# Substitutions in a minibinder against a chicken class I histocompatibility antigen

The target is the Ig-like C1-type domain of the class I histocompatibility antigen F10 alpha chain from Gallus gallus.

Target sequence: PEVRVWGKEADGILTLSCRAHGFYPRPIVVSWLKDGAVRGQDAHSGGIVPNGDGTYHTWVTIDAQPGDGDKYQCRVEHASLPQPGLYSWE

Starting binder, the first template: GFEKRFILTGPDKDGRPLEFRNRLRAELTDSGRVRMSERNVLVADPSRVFPMTYTVSRDEAIEQAKSLVQDDADREEVIRAIRELQ

Folding the sequences together gives this model.
């Protein structure tokens, strides 16, 4: 999968987004880590979406405190990756 | 809520066949949305597990089932079960 991480700050909340695109087959795990520990509480996923070409995309967001963006990593696990990918904003 | 188990198959990007054992759970949340929980275990290496959880509208849950469930009879059963969630 191609993975992109970005952040958007509004109303005192930093929303971090992690998007995995172009993967096949469908099973995938996208997780947010804060300081190396999985954070499931403020994370939201909209499921897995077909791209129309036989591949899929998904994204997962997490709400964070402004200024904490560098503490977060997105972890992606997929059969095409021999080990989990770790991705940071910028 | 309900629970269903089925097999997912498909080639990886190198054309090699992959099989996953999928366990799907779905339950209606207080907001009227559906919490979909999947556990996908790679058959060739069962230590590789891909758990996925997402909460979506009932209509979106039906779309997820259409993409997820490959067997026609299983797919219709899962769709019906999502429509009937209480």

All structures and outcomes here are computed predictions, and none has been confirmed by experiment.

## N to L at position 40, R to S at position 48

With these strand substitutions, the binder is predicted to associate less readily than the template. Neither design can be placed reliably on the target, so contacts offer no explanation.

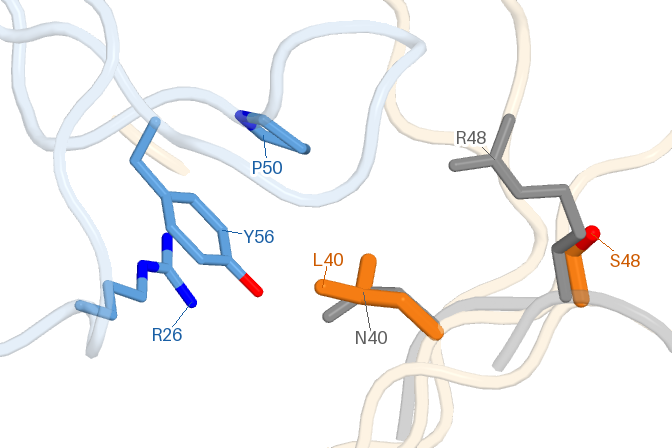
Positions 40 (N to L) and 48 (R to S), with the old binder overlaid on the new pose, old side chains gray, new ones orange, and target R26, P50 and Y56 blue. Dashes in these pictures mark polar contacts in a single prediction; the description keeps to bonds found in a majority of the models.

## G to E at position 10, P to G at position 11

This pair is predicted to stabilize binding and enters the template. A defined pose emerges: in the binder's first strand, E10 rests against target Y24 and P25 and hydrogen-bonds to the R26 backbone, while the G11 backbone bonds to target Y24. Removing proline may free the strand to fit, but the contributions cannot be separated.

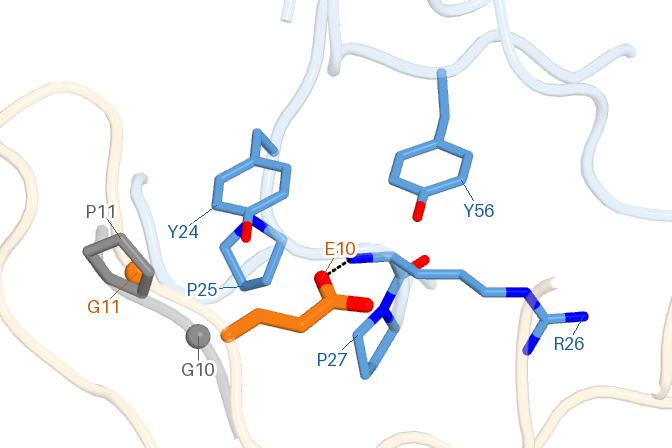
Positions 10 (G to E) and 11 (P to G), with target Y24, P25 and R26.

## M to I at position 52, L to E at position 68

Predicted binding worsens greatly. Binder M52 had touched target P27, I28 and I48, and helical L68 had leaned on target R26; the pose is now uncertain. Branching at 52 or charge at 68 may fit poorly.

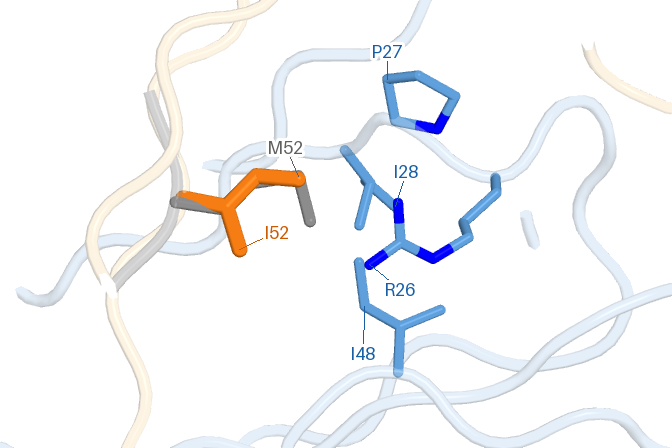
M to I at position 52, with target P27, I28 and I48.

## F to S at position 50, Y to I at position 54

Here modelled binding is sharply down, with no dependable pose. In the binder's fourth strand, F50 had covered target P27, V29 and E77 through A79, while Y54 lay over target S45 and G47. Removing both rings probably sacrifices too much packing surface.

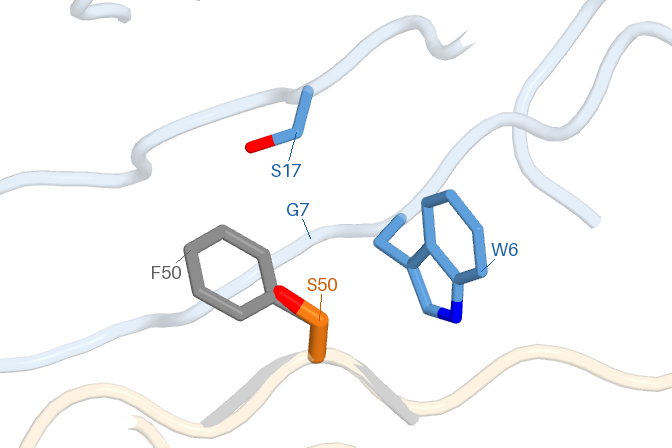
F to S at position 50, with the old binder overlaid on the new pose and target W6, G7 and S17.

## F to Y at position 50, P to S at position 51

This design shows improved predicted binding and becomes the template. Binder Y50 keeps the phenylalanine's contacts, adds target I28 and hydrogen-bonds to the A79 backbone, plausibly through its new hydroxyl. Binder S51 only grazes target I28 and V29, whereas the proline packed against V29. Binder S67 also gains a hydrogen bond to target R26.

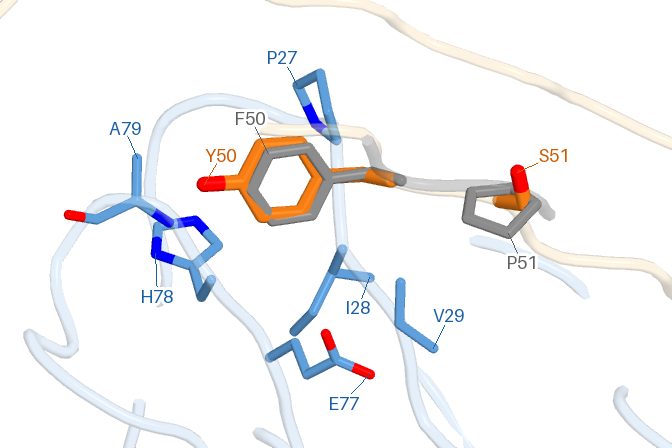
Positions 50 (F to Y) and 51 (P to S), with target I28, V29 and A79.

## L to F at position 8, A to S at position 44

Computed binding goes up, and both substitutions are kept. Binder L8 reached only target P27; the broader F8 also meets R26, and binder E10 now packs against and hydrogen-bonds to target Y56. Loop position 44 makes no lasting contact either way, so F8 is the likelier, though unproven, contributor.

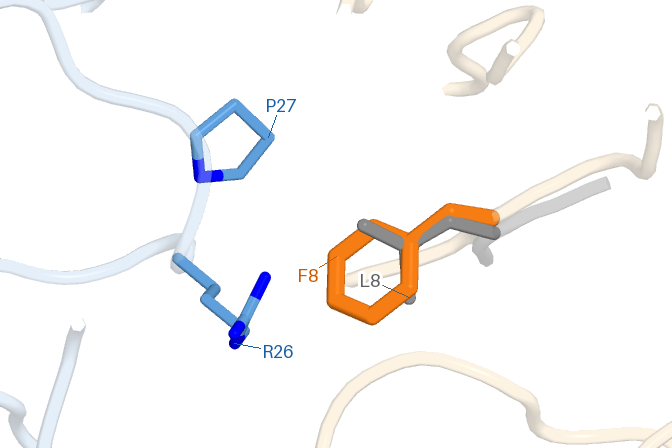
L to F at position 8, with target R26 and P27.

## Y to Q at position 54, L to Y at position 68

This design is expected to associate far less readily than the template. Binder Y54 had covered target S45 and G47, and L68 had touched target R26. With no reliable pose remaining, this design alone cannot distinguish the lost ring from the added bulk.

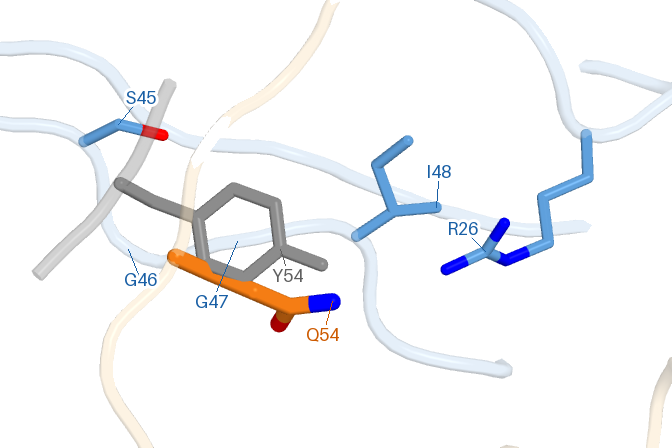
Y to Q at position 54, with target R26, S45 and G47.

## F to W at position 20, Q to E at position 64

These substitutions are predicted to destabilize binding. Binder W20 retains target P25 and P27, while helical E64 replaces a hydrogen bond to target R26 with a salt bridge. Binder Y54 and T55 gain hydrogen bonds, but F8 and S67 lose target R26, and L18 loses target P25. The new charge pair may not repay the surrounding rearrangement.

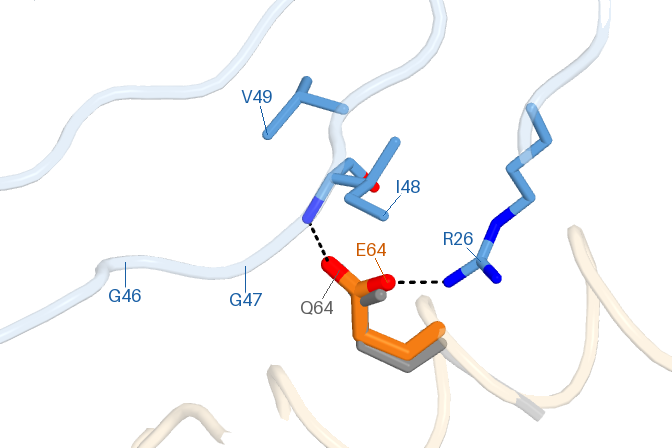
Q to E at position 64, with target R26, G47 and I48.

## E to L at position 10, R to Q at position 33

Modelled binding worsens. Binder L10 keeps only target P25, giving up Y24, Y56 and the R26 backbone, and binder F8 slips off R26. Position 33 has no stable target contact, so leucine's inability to form side-chain hydrogen bonds is the probable cause.

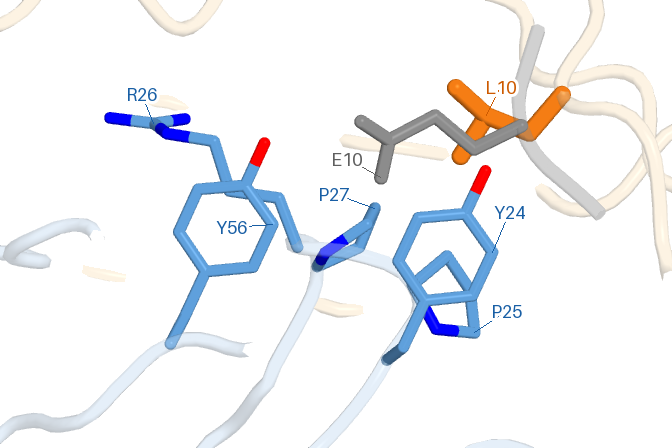
E to L at position 10, with target Y24, P25, R26 and Y56.

## E to V at position 10, Y to S at position 54

Predicted binding is steeply down, and the pose becomes uncertain. The binder loses both the glutamate that bonded to target R26 and Y56 and the ring over target S45 and G47, presumably weakening separate anchors at once.

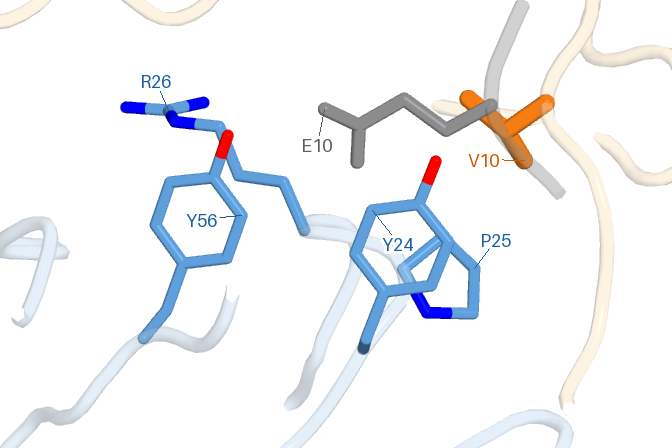
E to V at position 10, with target Y24, P25, R26 and Y56.

## F to I at position 20, R to H at position 33

This design shows essentially unchanged predicted binding, so the template stands. Binder I20 keeps target P27 but releases P25, and position 33 remains unengaged. Gains elsewhere, including binder L42 against target P27, may offset losses at binder F8 and Q64.

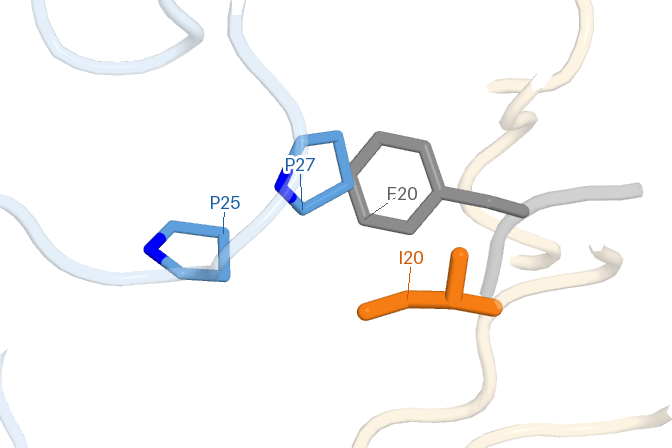
F to I at position 20, with target P25 and P27.

## G to M at position 11, M to Y at position 52

Computed binding falls a long way. Binder M11 preserves the backbone bond to target Y24. Where M52 touched target I28 and I48, Y52 leaves I28, adds V29, V30, T58 and V60, and hydrogen-bonds to S45 and T58. These richer contacts do not explain the fall, although binder E10 loses target Y56 and binder V56 loses target G46, suggesting an unfavorable shift.

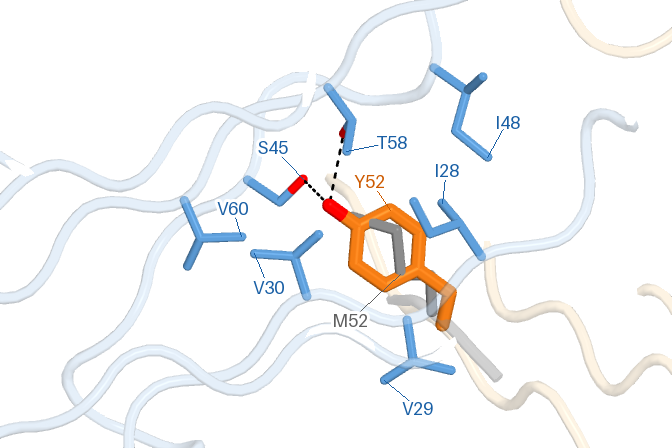
M to Y at position 52, with target V30, S45, I48 and T58.

## Y to F at position 50, S to P at position 51

With its original residues restored here, the binder is predicted to associate less readily than the template. Binder P51 packs against target V29 again, but F50 loses target I28 and the A79 hydrogen bond. This supports a role for the hydroxyl, though the positions again change together.

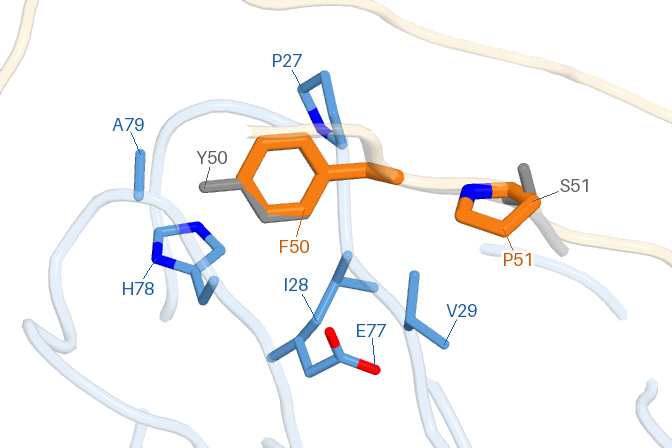
Positions 50 (Y to F) and 51 (S to P), with target I28, V29 and A79.

## F to Y at position 20, L to Y at position 68

This pair is roughly neutral for predicted binding and is not kept. Binder Y20 still meets target P25 and P27, and Y68 still meets target R26. This tolerance suggests that the earlier loss involving Y68 owed more to Y to Q at position 54.

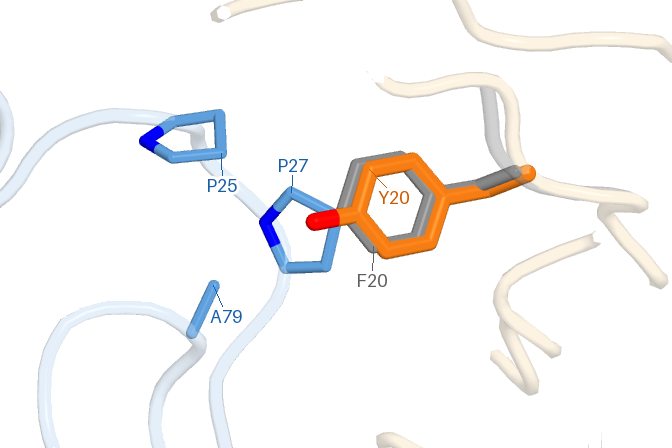
F to Y at position 20, with target P25, P27 and A79.

## N to S at position 22

Modelled binding improves, and S22 joins the template. Neither residue at this site in the binder's second strand consistently touches the target, so contacts leave the gain unexplained.

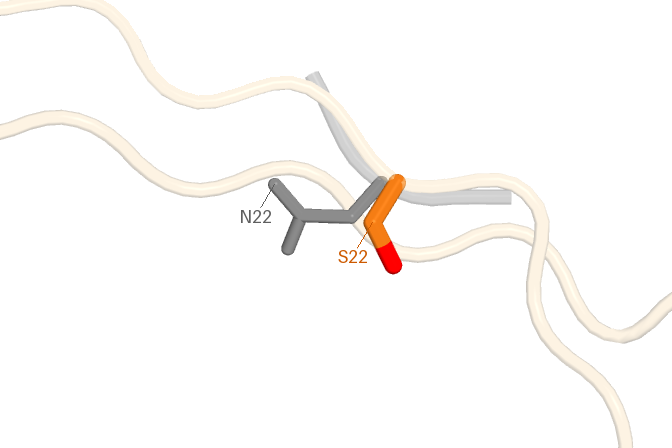
N to S at position 22, with no target residue close enough to draw.

## Y to S at position 54

Predicted binding is down. Binder S54 keeps target S45 but not G47; binder V56 loses target G46, and Q64 its hydrogen bond to target R26. This isolated substitution suggests that a broad ring suits the target's glycine-rich stretch, where the backbone is accessible.

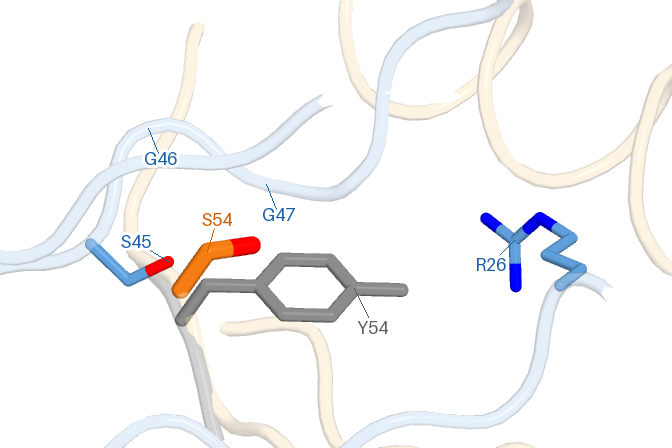
Y to S at position 54, with target R26, S45, G46 and G47.

## F to M at position 8, R to E at position 48

This design shows greatly reduced predicted binding. Binder M8 retains target P27 but loses R26. Binder R48 had hydrogen-bonded to the backbone of target H78 and L81, whereas E48 makes no lasting contact, probably because glutamate cannot donate to carbonyls. Either substitution could contribute.

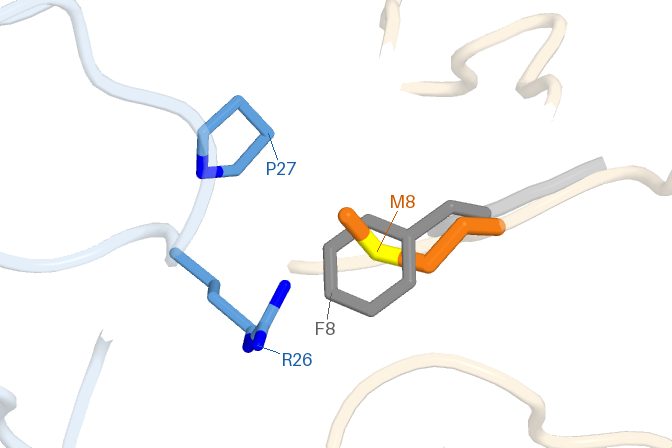
F to M at position 8, with target R26 and P27.

## The final design and the target's preferences

The best design carries F8, E10, G11, S22, S44, Y50 and S51. It is predicted to bind far better than the starting binder, with moderate confidence in the interface.

Final sequence: GFEKRFIFTEGDKDGRPLEFRSRLRAELTDSGRVRMSERNVLVSDPSRVYSMTYTVSRDEAIEQAKSLVQDDADREEVIRAIRELQ

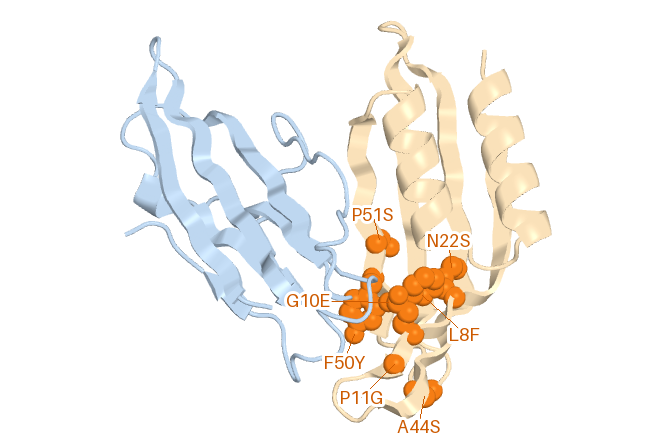
The final complex, with the target pale blue, the binder pale orange and substituted side chains as orange spheres.

The predictions favor a binder that surrounds the target loop from Y24 to I28 with aromatic packing and well-placed hydrogen bonds. In the binder's first strand, that means a ring at 8 and glutamate at 10 beside glycine. In its fourth, it means a donor such as arginine at 48, tyrosine at 50 beside serine, flexible methionine at 52 and tyrosine at 54. Binder E38, Q64, S67 and L68 gather around target R26. Serine is preferred to asparagine at binder position 22, while 20 appears to accept isoleucine or tyrosine.

The predictions disfavor removing the binder's ring at 54. Less certainly, because the substitutions come in pairs, they also disfavor aliphatic residues at 10, acids at 48, 64 or 68, serine at 50, and branched or aromatic residues at 52.